# Minibinder variants against a Bilophila wadsworthia GGDEF domain-containing protein

Target sequence: MAHRDLKRRAEHDGLTGLLTRNALVRRLKPVLAGERAFFLGIMDIDDFRGINDTFGHSAGDVVLRRMGAVLQEQLGDADMASRIGGDEFVFVMPGIVGKESAESLLPRICAASFTHEDVPCPISVSIGFAAFPNDGAAFEVLHKEAGKALYHAKRQGKRQCAFYGELPEHCPAP

Starting binder sequence: MKKWKVYRPQTEDGIKYVPVGPQLYAALFMLMAAGGAPKGTKLVAENLTEEEAKEKAEELNKEQ

Predicted starting complex, target first:
């Protein structure tokens, strides 16, 4: 086995080709050491268990592969994305400074997830965001906070974004 | 609401009839376009309520 093949398997998710969690964390270290603000997001496919239960796990894998490709298409060259488990995707958007710019990602993902004959057929996703440095300075803190925001988005009806810094003070944690 | 359907996919556990609500239409169409739909996937009933689709799928599965 060639050294480069081992290195690729260590850095990339075999199903989606996105970064592994560890590769994302490694690449994020210099970004966290800098002063440029960014959003960390967690995206989750709504009703993914229903997709597997209805159409089988091989079908679920096709959906995951497509959503990974869509995420990669909608993110810029400086952005990073990883699949960290099942149907959960983590991404980082350096230099995004406004809530509105981050929020625009969800309709773009939905529109791009399937566009057969120019008719959008959006897979439903929910997204939770945390802002560096305002919401925390470490990946593990930002990831946990984005997860709380994601939980809130799902409780509010799914297919929407939520931001950790805007959550109610008494918002239940998962 | 009569937006539910019954499909006949071949899943990992074999062929069974399944109710499909509108929340799964996007996934179904993506799978069909990408070539990932289970073999033999066919629409067998439509214009059903959720309850009607579940009952129809159960009836068809019993007949197997």
């Amino acid at each position: 086995m060639a050294h480069r093949d081992l290195k690729r398997r260590a850095e990339h998710d075999g199903l989606t080709g996105l970064l592994t969690r560890n590769a994302l964390v490694r690449r994020l270290k210099p970004v966290l050491a800098g002063e440029r603000a960014f959003f960390l997001g967690i995206m989750d496919i709504d009703d993914f268990r229903g997709i597997n239960d209805t159409f089988g796990h091989s079908a679920g894998d096709v959906v995951l592969r497509r959503m990974g490709a869509v995420l990669q298409e909608q993110l810029g060259d400086a952005d990073m994305a990883s699949r960290i488990g099942g149907d959960e995707f983590v991404f980082v958007m350096p230099g995004i400074v406004g809530k509105e710019s981050a929020e625009s990602l969800l309709p773009r993902i939905c529109a791009a997830s399937f566009t057969h004959e120019d008719v959008p057929c959006p897979i439903s996703v929910s997204i939770g965001f945390a802002a560096f440095p305002n919401d925390g300075a470490a990946f593990e803190v930002l990831h946990k906070e984005a997860g709380k925001a994601l939980y809130h988005a799902k409780r509010q009806g799914k297919r929407q974004c939520a931001f950790y810094g805007e959550l109610p003070e008494h918002c239940p944690a998962p | 609401m009569k937006k539910w359907k019954v499909y006949r996919p071949q899943t990992e556990d074999g062929i069974k009839y399944v109710p499909v609500g509108p929340q799964l239409y996007a996934a179904l169409f993506m799978l069909m376009a990408a070539g990932g739909a289970p073999k033999g996937t066919k629409l067998v009933a439509e214009n059903l309520t959720e309850e009607e689709a579940k009952e129809k799928a159960e009836e068809l599965n019993k007949e197997q």

Every structure here, and every gain, loss or lack of change, is a computed estimate rather than a measurement.

## The binder's first helix

The first design carries p.Met30Ile, in the binder's first helix, where methionine lies against target Val63, Arg66, Ser113, Phe114 and Ile123. It ranks lower than the start. No reliable bound structure emerges; in this sequence, isoleucine's branch near the backbone may fit less easily than flexible methionine.

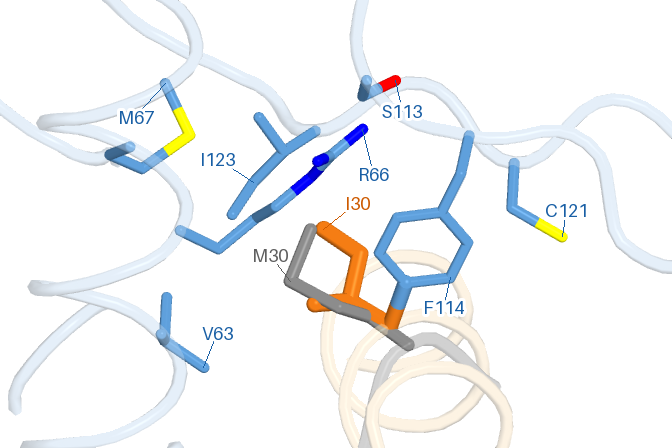
The p.Met30Ile swap (old side chain gray, new orange) with target residues in blue, including Val63, Arg66, Phe114 and Ile123. Only one of the repeated predictions is pictured each time, with dashes for its possible hydrogen bonds; the description keeps to bonds found in a majority of the models.

Two swaps in the same helix come together, p.Gln23Asp and p.Leu24Asp. Binder Gln23 grazes target Asp47, while Leu24 rests on target Gly50, Thr54 and Phe55. The pair is predicted to be deleterious, and the binder's placement is uncertain. Burying a charge where leucine was could be costly, as could repulsion from target Asp47, but the effects cannot be separated.

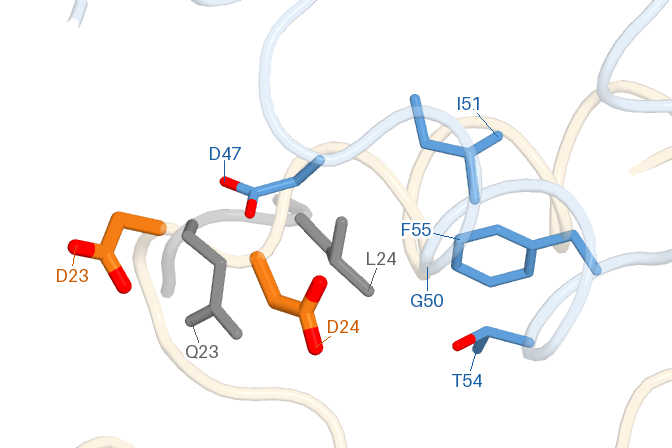
The p.Gln23Asp and p.Leu24Asp swaps, laid onto the earlier pose, near target Asp47, Thr54 and Phe55.

With p.Met30Ser, a small polar residue replaces the methionine that reaches target Val63, Phe114 and Ile123. This design ranks below the start and gives no dependable complex. Serine is probably too short and polar to cover this largely hydrophobic patch.

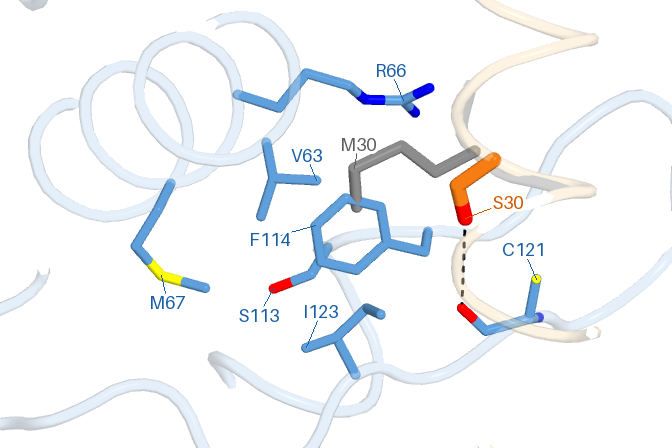
The p.Met30Ser swap beside target Val63, Arg66, Phe114 and Ile123.

The next design combines p.Glu12Leu and p.Ala26Lys. Binder Glu12, in a loop, has no consistent target contact, whereas helical Ala26 touches target Cys121 and Ile123. The combination ranks lower, with its binding mode unresolved. Crowding by the long, charged lysine is plausible, although neither swap is tested alone.

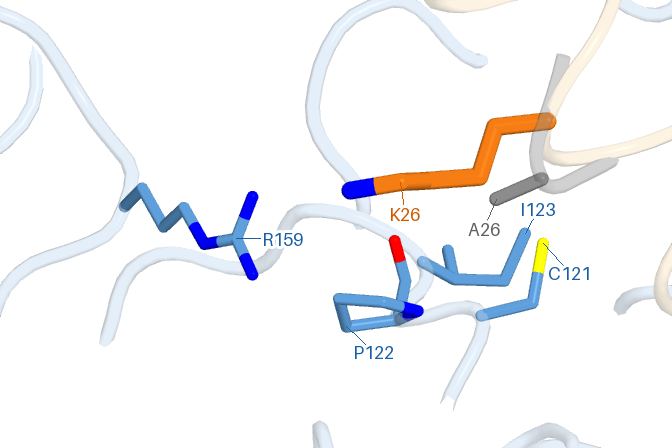
The p.Ala26Lys swap, laid onto the earlier pose, near target Cys121, Pro122, Ile123 and Arg159.

Another pair, p.Leu24Asn and p.Met30Tyr, changes the leucine on target Thr54 and Phe55 and the methionine on target Val63 and Ile123. The predicted effect is deleterious, and the binder cannot be placed with confidence. Asparagine may give up hydrophobic packing, the rigid tyrosine ring may be too bulky, or both.

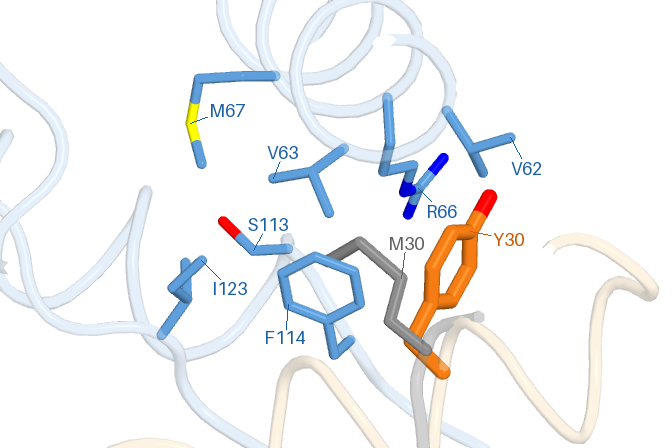
The p.Met30Tyr swap among target Val63, Arg66, Phe114 and Ile123.

The swap p.Ala27Thr enlarges a helical alanine that sits against target Ile51. It ranks lower than the start, leaving no trustworthy contacts to inspect. Threonine favors helices less than alanine does, and its added hydroxyl and methyl groups may not fit here.

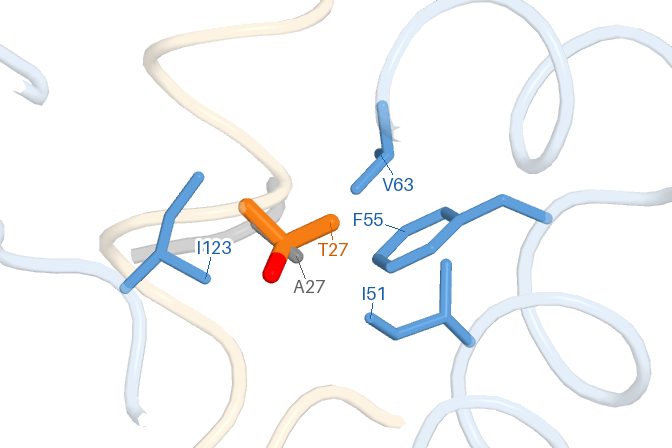
The p.Ala27Thr swap with target Ile51, Phe55, Val63 and Ile123.

In p.Met30Leu, leucine takes over from the methionine contacting target Val63, Arg66, Ser113, Phe114 and Ile123. The swap is predicted to be neutral, so the start remains the best design so far. Leucine keeps target Val63, Arg66 and Ile123, suggesting that a similarly sized hydrophobic side chain supplies the packing that matters.

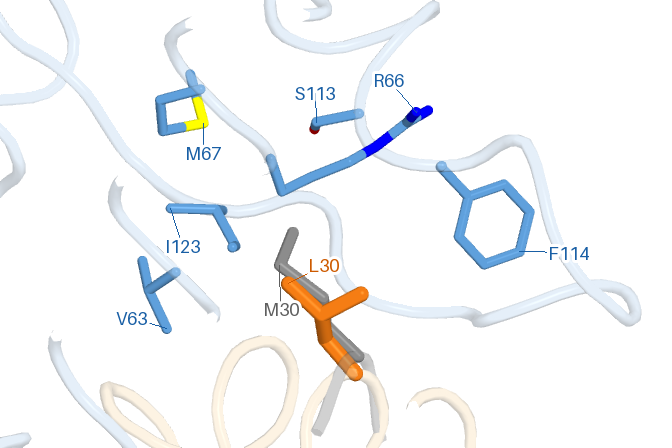
The p.Met30Leu swap near target Val63, Arg66 and Ile123.

Next, p.Phe29Tyr adds a hydroxyl to the binder ring that leans on target Phe114. The design ranks about level with the start and is not kept. Tyrosine touches target His116 and Cys121 as well as Phe114, but the wider contact brings no evident advantage.

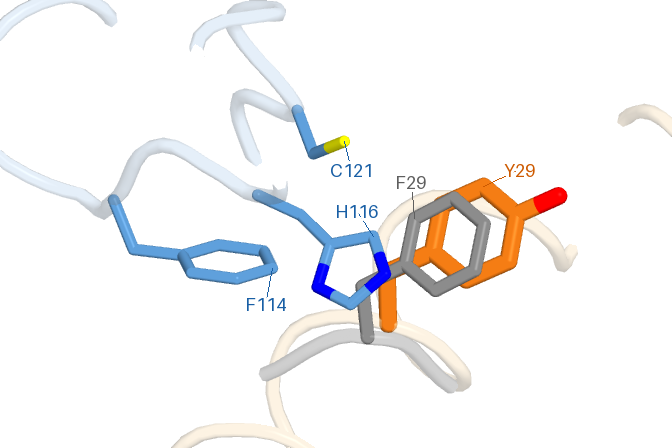
The p.Phe29Tyr swap with target Phe114, His116 and Cys121.

The swap p.Ala26Val puts a branched side chain where alanine meets target Cys121 and Ile123. It is predicted to be deleterious, and no convincing bound arrangement results. Since valine is also nonpolar, its greater bulk or weaker helix preference is the likely difficulty.

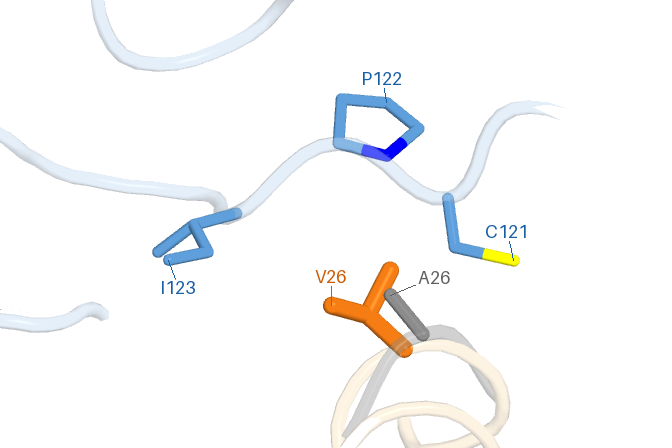
The p.Ala26Val swap beside target Cys121, Pro122 and Ile123.

With p.Phe29Leu, an aliphatic side chain replaces the ring resting on target Phe114. This design ranks higher and becomes the best design so far. Binder Leu29 contacts target Phe114 and Cys121. Further along the helix, binder Gln23 now meets target Ile123 and hydrogen-bonds to the backbone of target Asp46 and Ser124. The smaller leucine may let the helix settle into a position that permits those bonds.

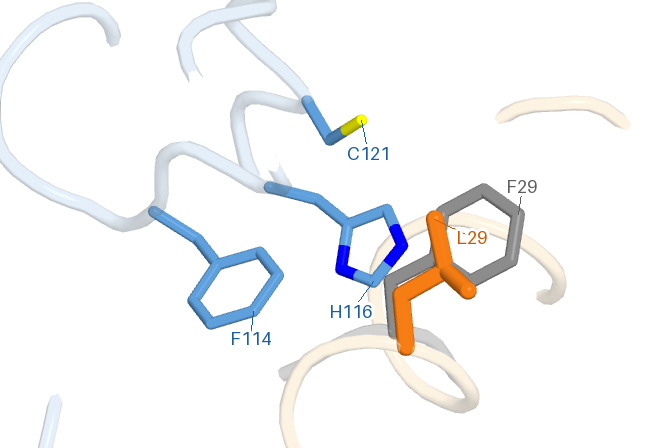
The p.Phe29Leu swap with target Phe114, His116 and Cys121.

With Leu29 carried forward, p.Ala26Gln lengthens the binder alanine facing target Cys121. The design ranks far lower, and its position on the target is uncertain. Taken with the valine and lysine designs, this suggests room for little more than a methyl group.

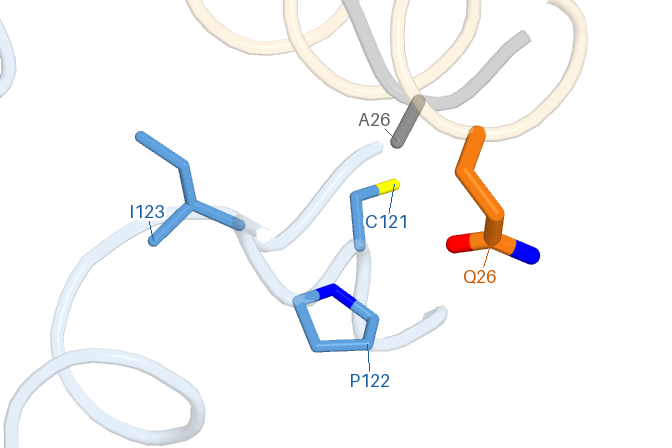
The p.Ala26Gln swap near target Cys121, Pro122 and Ile123.

The swap p.Met30Ile returns in the Leu29 design, where methionine touches target Val63, Arg66 and Ile123. Here it is predicted to be neutral and is not kept. Isoleucine contacts target Arg66, Phe114 and Ile123, while binder Leu24 loses target Gly50. The Leu29 interface may absorb a change of shape that the starting one cannot.

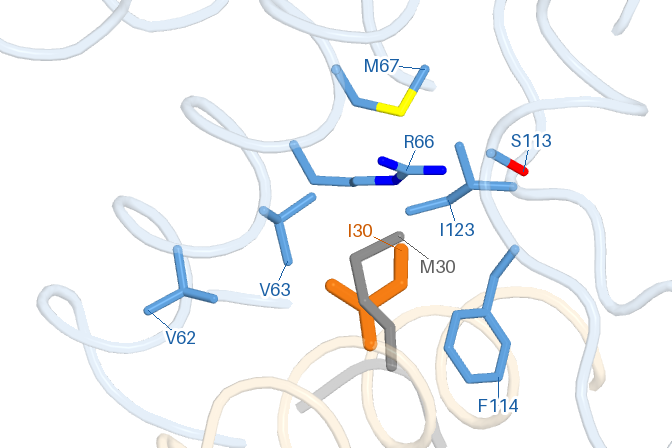
The p.Met30Ile swap among target Val63, Arg66, Phe114 and Ile123.

Next comes p.Gln23Glu, at the glutamine that hydrogen-bonds to the backbone of target Asp46 and Ser124 and lies against target Ile123 and Ser124. It ranks lower than the best design so far. Glutamate retains only the packing against Ser124. Although similar in shape, it lacks glutamine's hydrogen-bond donor and brings negative charge near target Asp46 and Asp47, either of which could explain the drop.

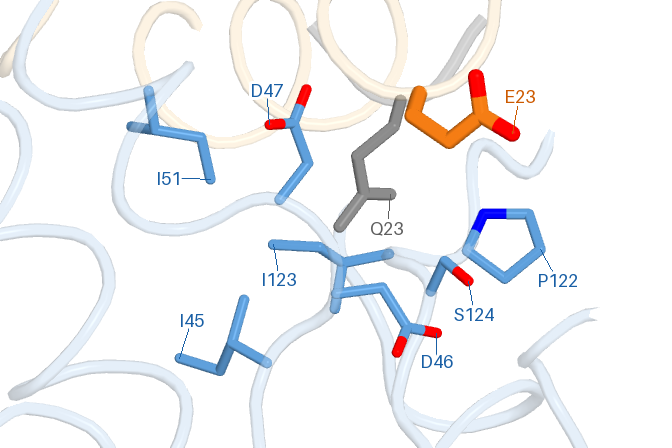
The p.Gln23Glu swap with target Asp46, Asp47, Ile123 and Ser124.

The Leu29 design also receives p.Met30Leu, replacing the methionine on target Val63, Arg66 and Ile123. The ranking is essentially unchanged, and methionine stays. Leucine holds target Val63 and Arg66 and trades Ile123 for Phe114, apparently an even exchange of hydrophobic contact.

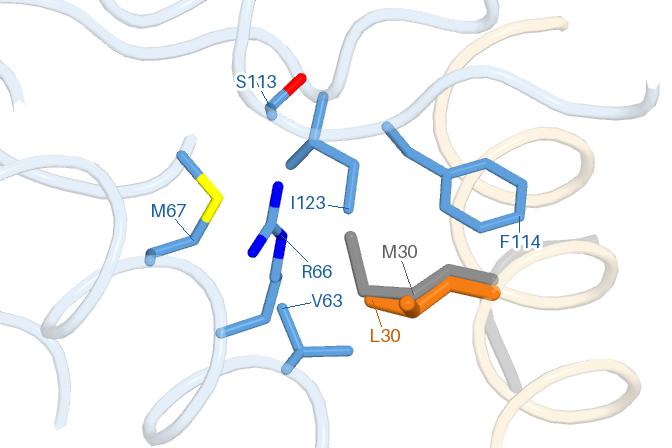
The p.Met30Leu swap beside target Val63, Arg66, Phe114 and Ile123.

## The strands and loop facing the target's Thr54 to Val62 stretch

In the binder's first strand, p.Pro9Met replaces a proline that only brushes target Thr54. The swap is predicted to be beneficial and joins Leu29 in the best design so far. Methionine lies against both Thr54 and Phe55 of the target. Its longer reach probably adds hydrophobic cover, and removing proline may also suit the strand's backbone.

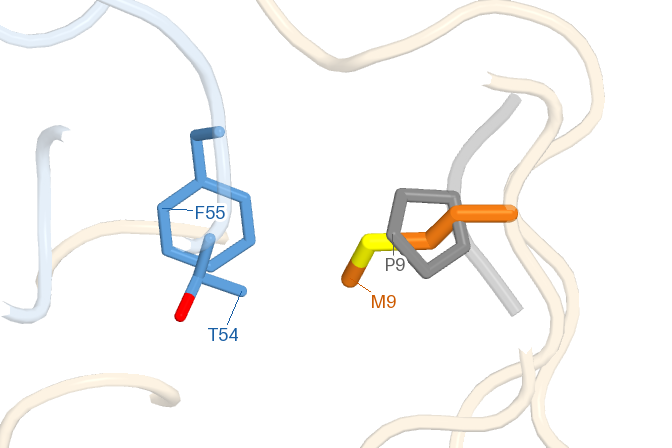
The p.Pro9Met swap with target Thr54 and Phe55.

The following design adds p.Val18Lys and p.Gly36Glu. Binder Val18, in the second strand, rests on target Thr54, and the loop residue Gly36 makes slight contact with target Ala59. The pair ranks higher, and both swaps are carried forward. Binder Lys18 still touches target Thr54 and hydrogen-bonds to the backbone of target Asp53 and Thr54. Binder Glu36 reaches target Val62, while Met9 loses target Thr54. Either new side chain, or both, could account for the gain.

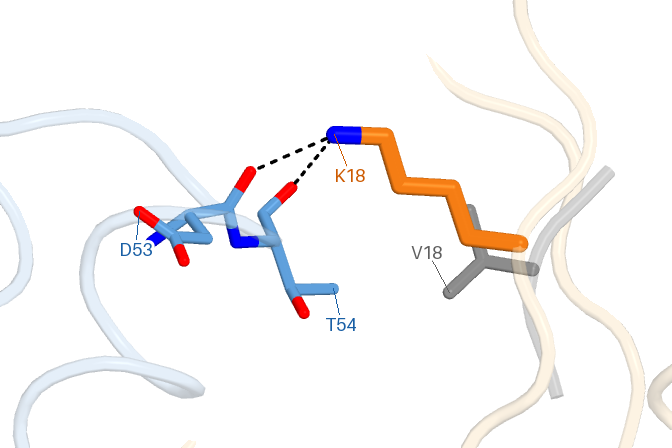
The p.Val18Lys swap beside target Asp53 and Thr54.

The swap p.Lys18Ser shortens the lysine that bonds to the backbone of target Asp53 and Thr54. Its predicted effect is neutral, so lysine stays. Serine loses those bonds and only skims Thr54, which suggests that they contribute little. The preceding gain may therefore owe more to binder Glu36 or to removing valine.

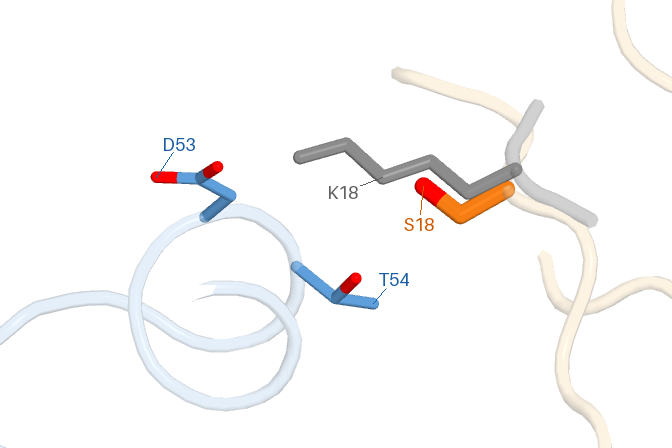
The p.Lys18Ser swap near target Asp53 and Thr54.

## The whole interface

The best design overall carries p.Pro9Met, p.Val18Lys, p.Phe29Leu and p.Gly36Glu. It ranks far higher than the start, and its interface is predicted with confidence.

Final binder sequence: MKKWKVYRMQTEDGIKYKPVGPQLYAALLMLMAAGEAPKGTKLVAENLTEEEAKEKAEELNKEQ

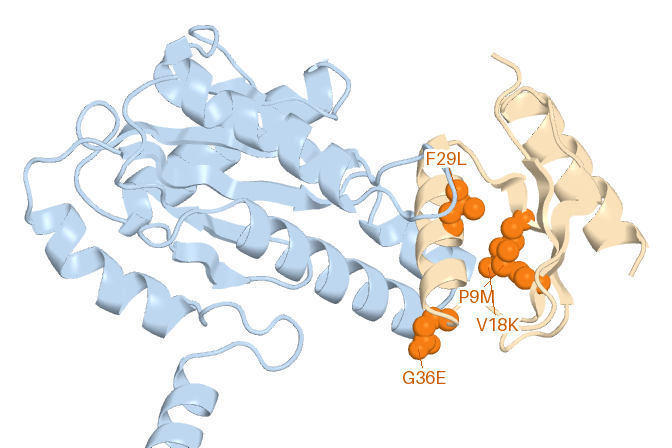
The final complex, with the target pale blue, the binder pale orange and side chains that differ from the start as orange spheres.

The predictions favor a binder helix with a hydrophobic face. Binder Leu24, Leu28 and Leu31 gather around target Phe55, joined by Met9 from a strand and Pro38 from a loop. Of these, only positions 9 and 24 are varied: methionine outranks proline at 9, and both designs with a polar residue at 24 rank lower, though each carries another swap.

Binder positions 26 and 27 favor alanine, against target Cys121 and Ile51 respectively. Position 29 prefers leucine to the aromatic rings tried. Position 30 suits methionine or leucine against target Val63 and Arg66, with isoleucine tolerated in the Leu29 design. Position 23 favors glutamine, whose neutral amide hydrogen-bonds to the target's backbone. Position 18 accepts lysine or serine, and Glu36 is compatible with packing against target Val62, though its separate contribution is untested.

The predictions disfavor larger side chains at binder positions 26 and 27, an acid at 23, serine at 30, and possibly tyrosine at 30 or polar residues at 24.